Interviewer: How does a binder cover a hydrophobic patch that has hydroxyls and charges mixed into it? That is the problem posed by this archaeal DUF3303 domain-containing protein.

The target sequence is: MLFMDIWTWEPDKRDEVIKRATGLKSPEGMKVLGEWLDLTGNRIFLLYEVDDPRVILEASYIWTDIAKVDSVPVMDAKIAMELMPKV

The starting minibinder, 92 residues long, is: GMTKAEKLDEAIDVLQAFIASQPPDDRRWGEKHLAVAKRFAANPKLREQARDLVLHIISQLALRVLSPGGPADDPQVLRDLQELFRAGDSLD

Structure prediction before any mutation:
């Protein structure tokens, strides 16, 4: 399943986020398709695919002291519209 | 034994009960995501995605409970969370 994460941190946490992130590898079972830094803020947008969404819990838990994550399940809009009945 | 579809429906029922007991913001989040999971579960082409959504919702609610400031010190909340994990494991 495809997910879009929005990672947000307070400005005073930026140095710690960078320090902790520098030594980390992508979790097993997570295929990163794109990663974008918000140039005007303290956010990262991450697009990835997982076979077992429970991997997201382990990957996210280690960050909840200094950052917030919103993990949104997503689908290609054309595909989603074809699968959803019209009202 | 139960079918895969029956196990998914049972896990959805357990998850719905847990969501109903959550604080307002978590309840709204859970209800919004569970509605999508139920819609997917009703479509044979989307049952694997429904399973994945249920596992995701369980994991995200667990993350909220276990995060700093969450209600993980309440023994009843922990028991309810264990029931959610068992329901999720039944979908393997």
């Amino acid at each position: 399943m495809l997910f879009m994460d929005i990672w947000t941190w307070e400005p005073d946490k930026r140095d710690e986020v960078i320090k902790r992130a520098t030594g980390l590898k992508s979790p097993e079972g997570m295929k990163v398709l794109g990663e974008w830094l918000d140039l005007t803020g303290n956010r990262i947008f991450l697009l990835y695919e997982v076979d077992d969404p429970r991997v997201i819990l382990e990957a996210s838990y280690i960050w909840t002291d200094i950052a917030k994550v919103d993990s949104v399940p997503v689908m290609d809009a054309k595909i989603a519209m074809e699968l959803m009945p019209k009202v | 034994g139960m079918t895969k579809a029956e196990k998914l429906d049972e896990a959805i029922d357990v998850l719905q009960a847990f969501i109903a007991s959550q604080p307002p913001d978590d309840r709204r989040w859970g209800e919004k995501h569970l509605a999508v999971a139920k819609r997917f579960a009703a479509n044979p082409k989307l049952r694997e995605q429904a399973r994945d959504l249920v596992l995701h919702i369980i994991s995200q609610l667990a993350l909220r409970v276990l995060s700093p400031g969450g209600p993980a010190d309440d023994p009843q909340v922990l028991r309810d969370l264990q029931e959610l994990f068992r329901a999720g494991d039944s979908l393997d």

Designer: All structures and binding effects here are computed, not measured, and may be mistaken. The site spans target strand residues M1, F3, S71 and P73 and a helical face including P53, R54, L57 and Y61. The binder lays its third helix across both. Its second helix reaches target M75 and M84, while its D89 and D92 form salt bridges with target R54.

Interviewer: Rate the binder replacement H56F: helps, hurts, or neutral?

Designer: It helps, by prediction, and is carried forward. Histidine lies against target F3, P53, S71 and P73 and hydrogen-bonds to the S71 backbone. Phenylalanine gives up that bond, keeps those neighbours and adds target I56, while binder A62 meets target L57. This largely nonpolar pocket seems to value a hydrophobic ring above the hydrogen bond.

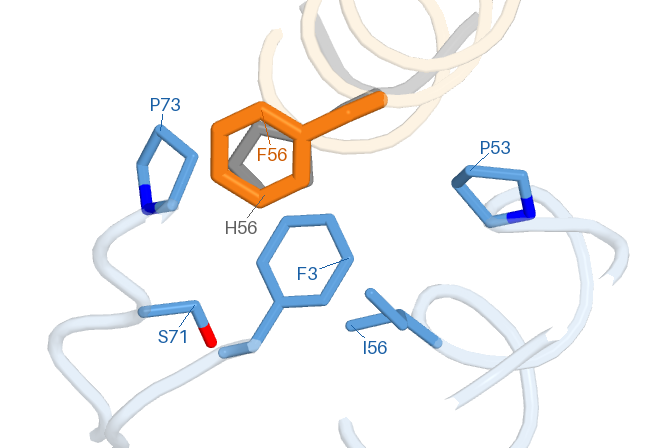
H56F is shown with the old side chain gray, the new one orange, and target F3, P53, I56, S71 and P73 blue. In every panel, a dashed line is a polar contact in that particular model; the text counts only contacts that most of the models share.

Interviewer: Does L55A+F56Y disrupt association with the target?

Designer: Yes, predicted association is severely disrupted. No reliable bound arrangement emerges, so the new contacts are unknown. Alanine may lose leucine's hold on target P53 and R54, and tyrosine may bury a hydroxyl unfavorably, but their effects can't be separated.

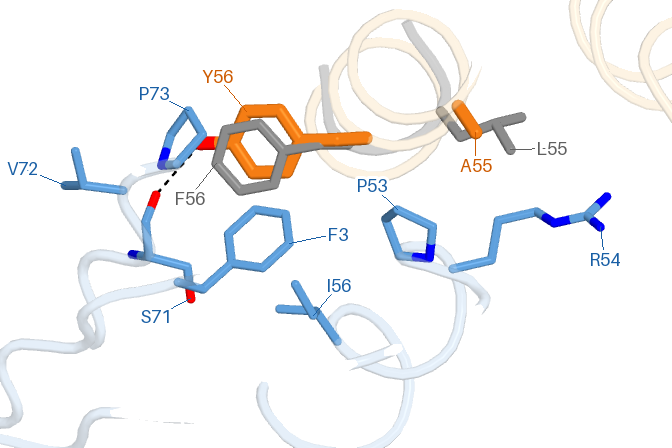
L55A+F56Y is shown with target residues including F3, P53, R54 and I56.

Interviewer: Is G88D tolerated without loss of affinity?

Designer: No, much of the predicted affinity is lost. Glycine in the fourth helix only grazes target R54. Aspartate forms a salt bridge there, but binder D89 loses its own, and binder A62 and F85 leave target L57. The new charge pair apparently displaces better interactions.

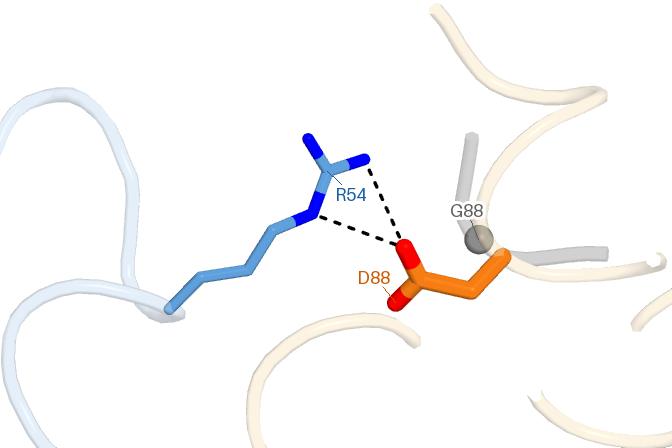
G88D is shown beside target R54.

Interviewer: So if I introduce D73G, does binding go down?

Designer: No, it holds about steady in the prediction. Neither residue at this loop position contacts the target consistently. The best design so far keeps D73.

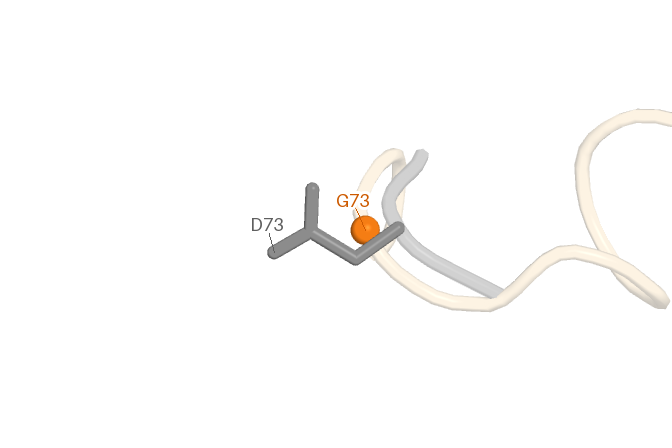
D73G is shown with no target residue close enough to draw.

Interviewer: How do you rate F40L: helpful, harmful, or neutral?

Designer: Harmful to predicted binding. From the second helix, phenylalanine rests on target M75 and M84. Leucine retains only M84, and binder Q49 loses target M1. The broader ring probably covers these flexible methionines better.

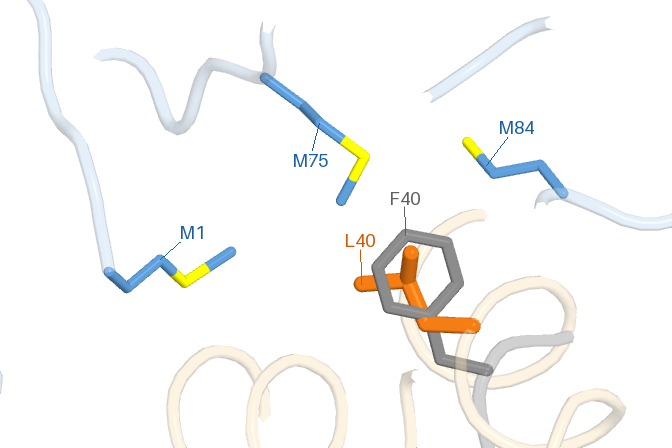
F40L is shown with target M1, M75 and M84.

Interviewer: Does R39K disrupt the association?

Designer: No, modelled association is essentially unaffected, and R39 stays. This second-helix arginine touches target M84 and V87, whereas lysine finds no lasting partner, so those contacts appear to contribute little.

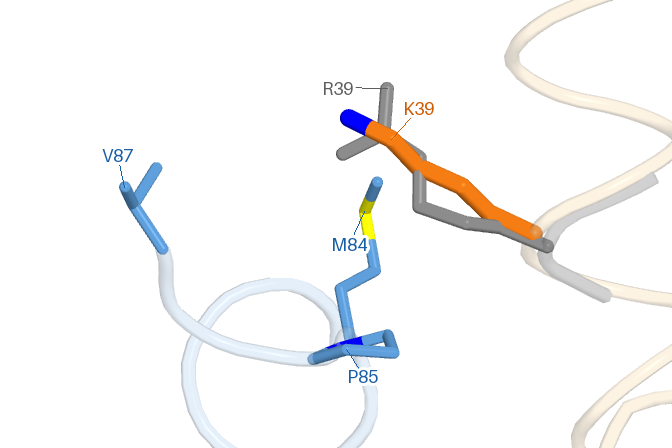
R39K is shown with target M84, P85 and V87.

Interviewer: Is Q22A+S59A tolerated without losing affinity?

Designer: Yes, and predicted affinity even improves, so both are carried forward. Loop position 22 has no stable target contact before or after. In the third helix, serine and alanine at 59 both just brush target P53, R54 and L57. The contacts don't explain the gain. Alanine's preference for helices might contribute, but neither replacement can be credited alone.

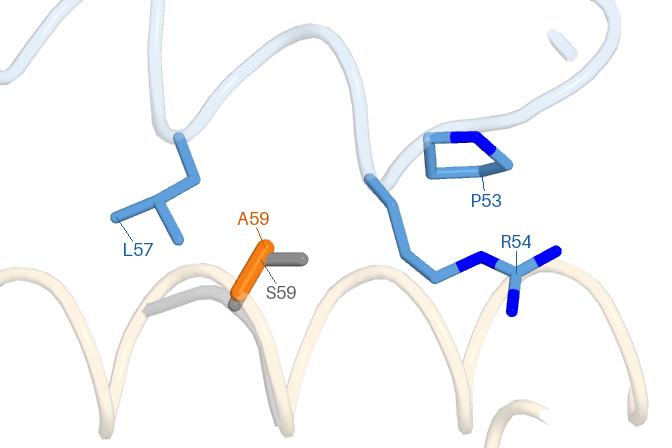
S59A is shown with target P53, R54 and L57.

Interviewer: If I introduce Q60L, does binding go down?

Designer: Yes, computed binding drops sharply. This third-helix glutamine lightly touches target I56 and S71. Leucine sits against S71, but the binder shifts. Its N43 and K45 engage target L83 and its F56 reaches target M1, while its Q49 and D52 lose M1 and its F40 loses target M75. Leucine's branched shape may not fit without moving the whole interface.

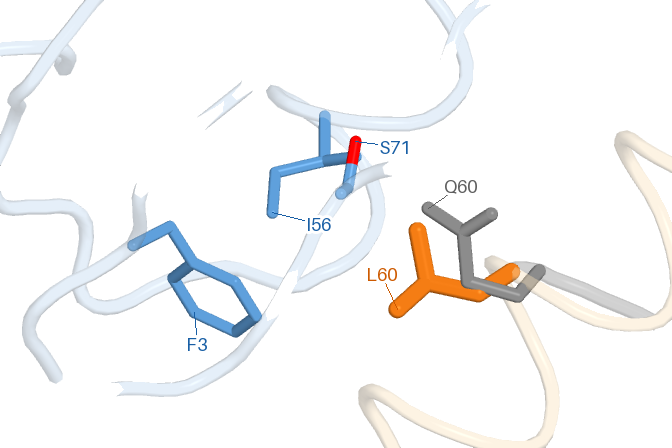
Q60L is shown with target F3, I56 and S71.

Interviewer: Rate P68D: helps, hurts, or neutral?

Designer: It hurts predicted binding. Proline, in the loop after the third helix, leans on target T64, while aspartate makes no persistent contact. Proline's rigid ring plausibly both shapes the loop and supplies a small nonpolar surface.

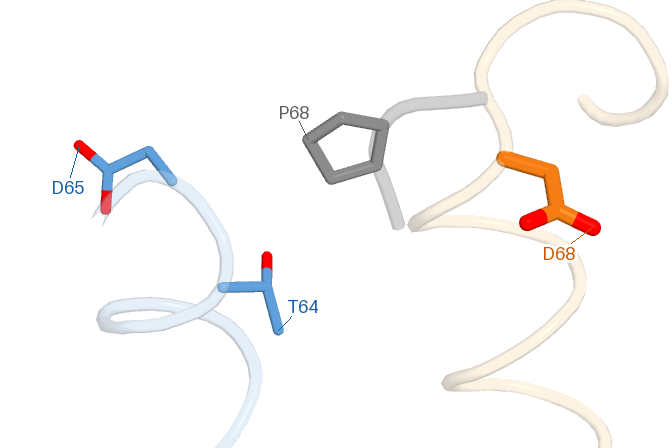
P68D is shown with target T64 and D65.

Interviewer: Does D52V+D92Y disrupt the binder's association?

Designer: Yes, heavily, according to the prediction. Valine in the third helix keeps aspartate's contacts with target M1 and P53. At the binder's end, tyrosine trades the salt bridge to target R54 for hydrogen bonds and packing with target D52 and R54. Binder Q49, L55 and A62 also lose target M1, R54 and L57, respectively. Removing negative charge near an arginine could be costly, though either replacement may be responsible.

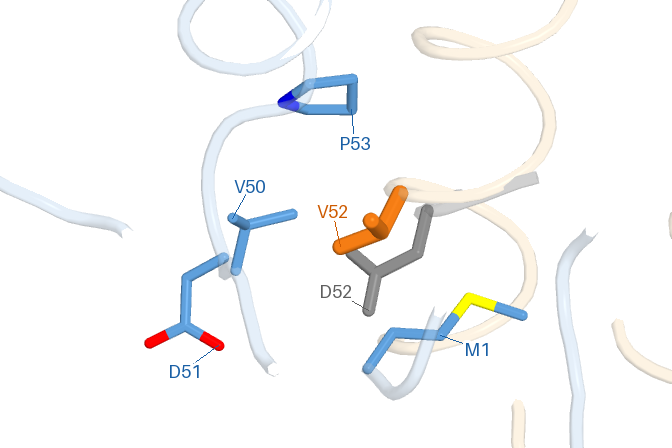
D52V is shown with target M1, V50, D51 and P53.

Interviewer: Is L46Q+L55V tolerated without loss of affinity?

Designer: No, expected affinity falls a long way. Loop residue 46 still meets target L83, and third-helix residue 55 still meets target P53 and R54, although binder A62 leaves target L57. That only partly explains the result. A more polar glutamine and a shorter valine may make poorer versions of the same contacts.

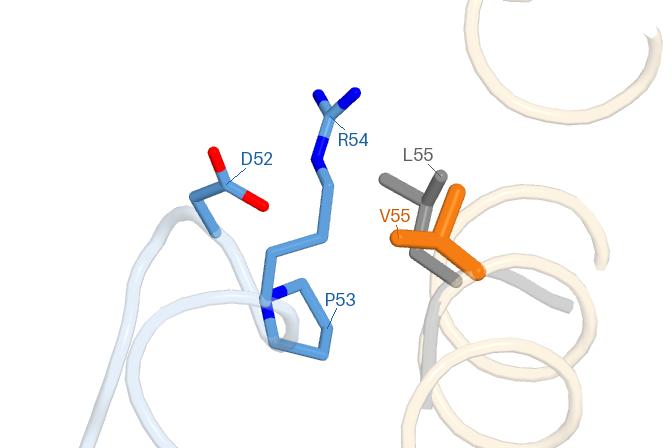
L55V is shown with target D52, P53 and R54.

Interviewer: So with P68S+G88E, does binding go down?

Designer: Yes, predicted binding drops steeply, and this candidate has no dependable placement on the target. Beforehand, proline touches target T64 and the glycine backbone hydrogen-bonds to target R54. Serine may loosen the loop and glutamate may crowd R54, echoing the earlier replacements at these positions, but their shares are unknown.

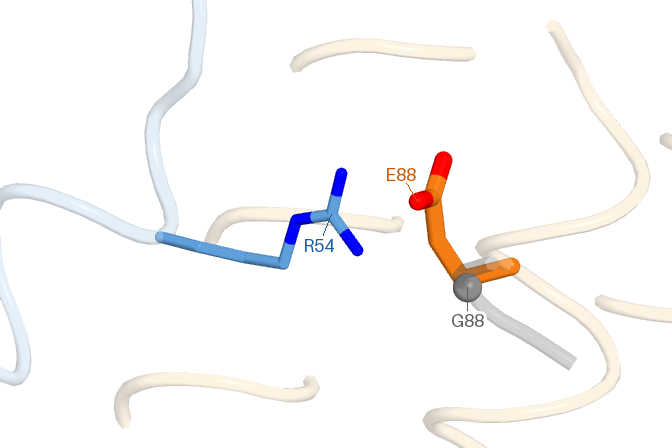
G88E is shown beside target R54.

Interviewer: Would you say R51K+L63Y helps, hurts, or is neutral?

Designer: It hurts badly in the prediction. Both sit in the third helix. Lysine removes a close approach of like charges with target R54. Tyrosine keeps target L57 and Y61 but exchanges S60 for T64, and binder F85 loses L57. Since easing repulsion should be favorable, I suspect the bulky ring, though this pair can't establish that.

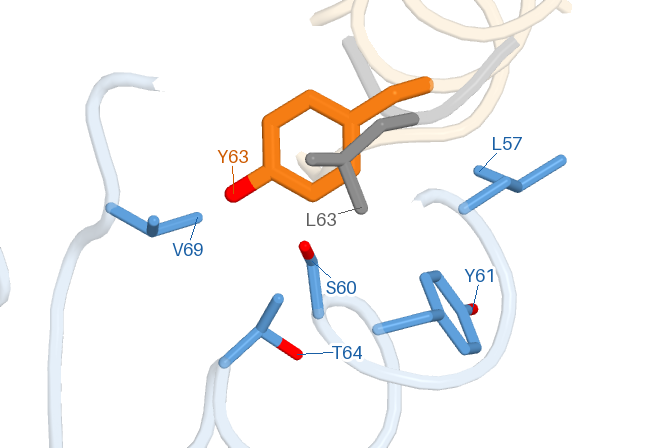
L63Y is shown with target L57, S60, Y61, T64 and V69.

Interviewer: Does Q76E disrupt association with the target?

Designer: No, computed association is about the same, and Q76 remains. Neither side chain at this fourth-helix position steadily engages the target, so the added charge probably has little to act on.

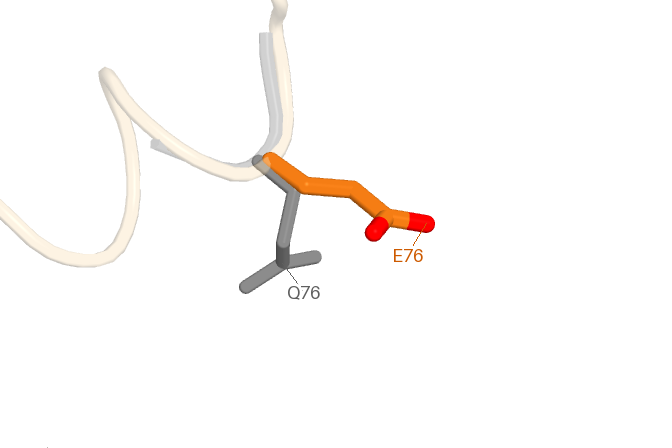
Q76E is shown with no target residue near enough to draw.

Interviewer: Is Q60M tolerated without loss of affinity?

Designer: Yes, and predicted affinity improves greatly, making this candidate the best design so far. Where glutamine skims target I56 and S71, methionine settles against S71. Binder S67 gains a hydrogen bond to target T64, and binder P68 reaches target D65. Leucine fares poorly here, so hydrophobicity alone isn't the explanation. A flexible, unbranched chain probably fits where a branched one doesn't.

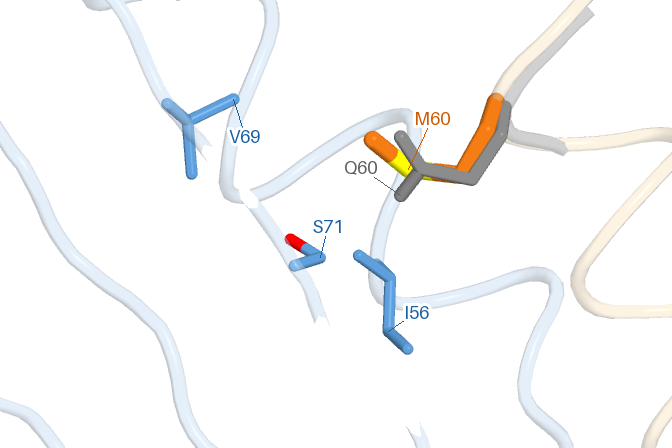
Q60M is shown with target I56, V69 and S71.

Interviewer: If I introduce L53Y+P68L, does binding go down?

Designer: Yes, modelled binding falls greatly. Tyrosine in the third helix keeps leucine's contacts with target M1 and P73, but binder Q49 and H33 respectively lose theirs, perhaps through crowding. Leucine at 68 gives up proline's contacts with target T64 and D65. Either change could account for the loss.

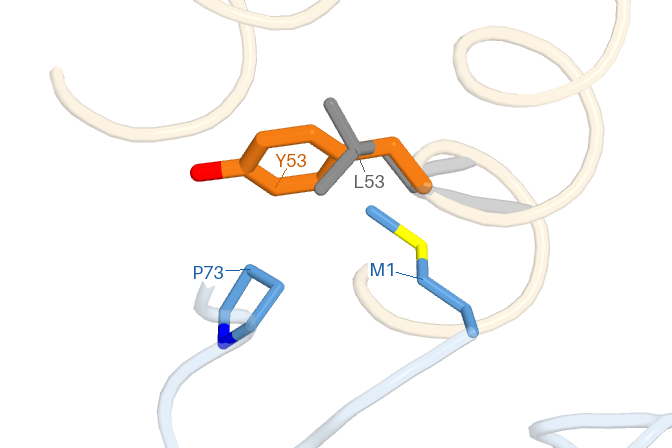
L53Y is shown with target M1 and P73.

Interviewer: Rate S67A: helps, hurts, or neutral?

Designer: Neutral, by prediction, so S67 stays. Alanine loses this loop's hydrogen bond to target T64 but still rests against that residue. The bond therefore seems dispensable, and is unlikely to be the main benefit of Q60M.

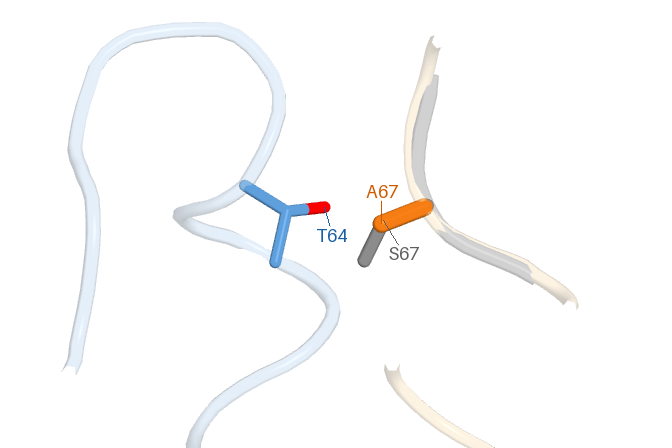
S67A is shown beside target T64.

Interviewer: Does M60Q+D89H disrupt the association?

Designer: Yes, predicted association is strongly disrupted. Glutamine returns to glancing contact with target I56 and S71, and the binder loop loses its hydrogen bond to target T64 and its contact with D65. In the fourth helix, histidine replaces the salt bridge to target R54 with a hydrogen bond. Undoing Q60M could explain a large loss by itself, leaving the cost of D89H uncertain.

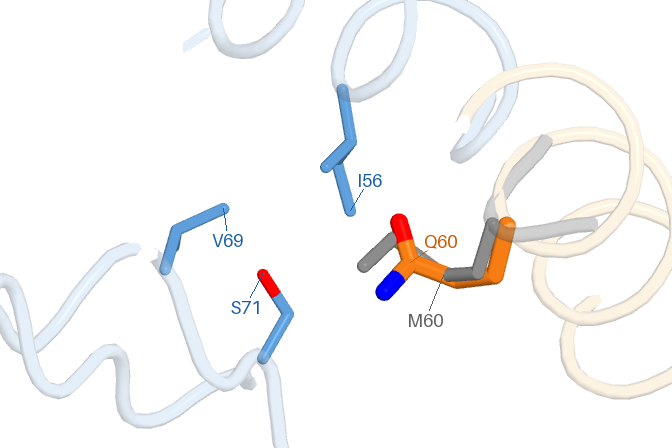
M60Q is shown with target I56, V69 and S71.

Interviewer: Which candidate is best overall?

Designer: The one carrying Q22A+H56F+S59A+Q60M. It is predicted to bind far better than the start, with a confidently modelled interface.

Its sequence is: GMTKAEKLDEAIDVLQAFIASAPPDDRRWGEKHLAVAKRFAANPKLREQARDLVLFIIAMLALRVLSPGGPADDPQVLRDLQELFRAGDSLD

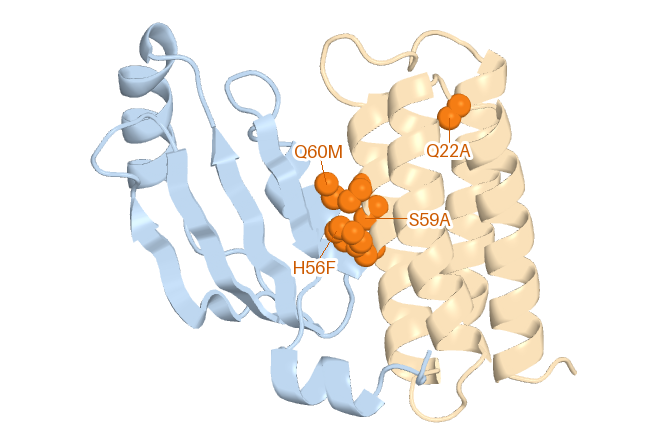
The final complex shows the target pale blue, the binder pale orange, and side chains that differ from the start as orange spheres.

Interviewer: What does this target want from a binder?

Designer: The predictions favor a largely nonpolar face on the binder's third helix, with phenylalanine at 56 in the pocket around target F3, I56 and P73, and flexible methionine at 60 against target S71. At the edges, they favor binder F40 near target M84, P68 against target T64, and glycine at 88 beside target R54.

With evidence only from paired replacements, they also favor binder leucines at 46, 53, 55 and 63, alanines at 22 and 59, aspartate at 52, and aspartates at 89 and 92 to pair with target R54.

They argue against leucine at 40 or 60, an extra acid at 88, and replacing P68. Every candidate adding an interface tyrosine also fares much worse, though always alongside another replacement. A new contact seems worthwhile here only when the surrounding interface stays in place.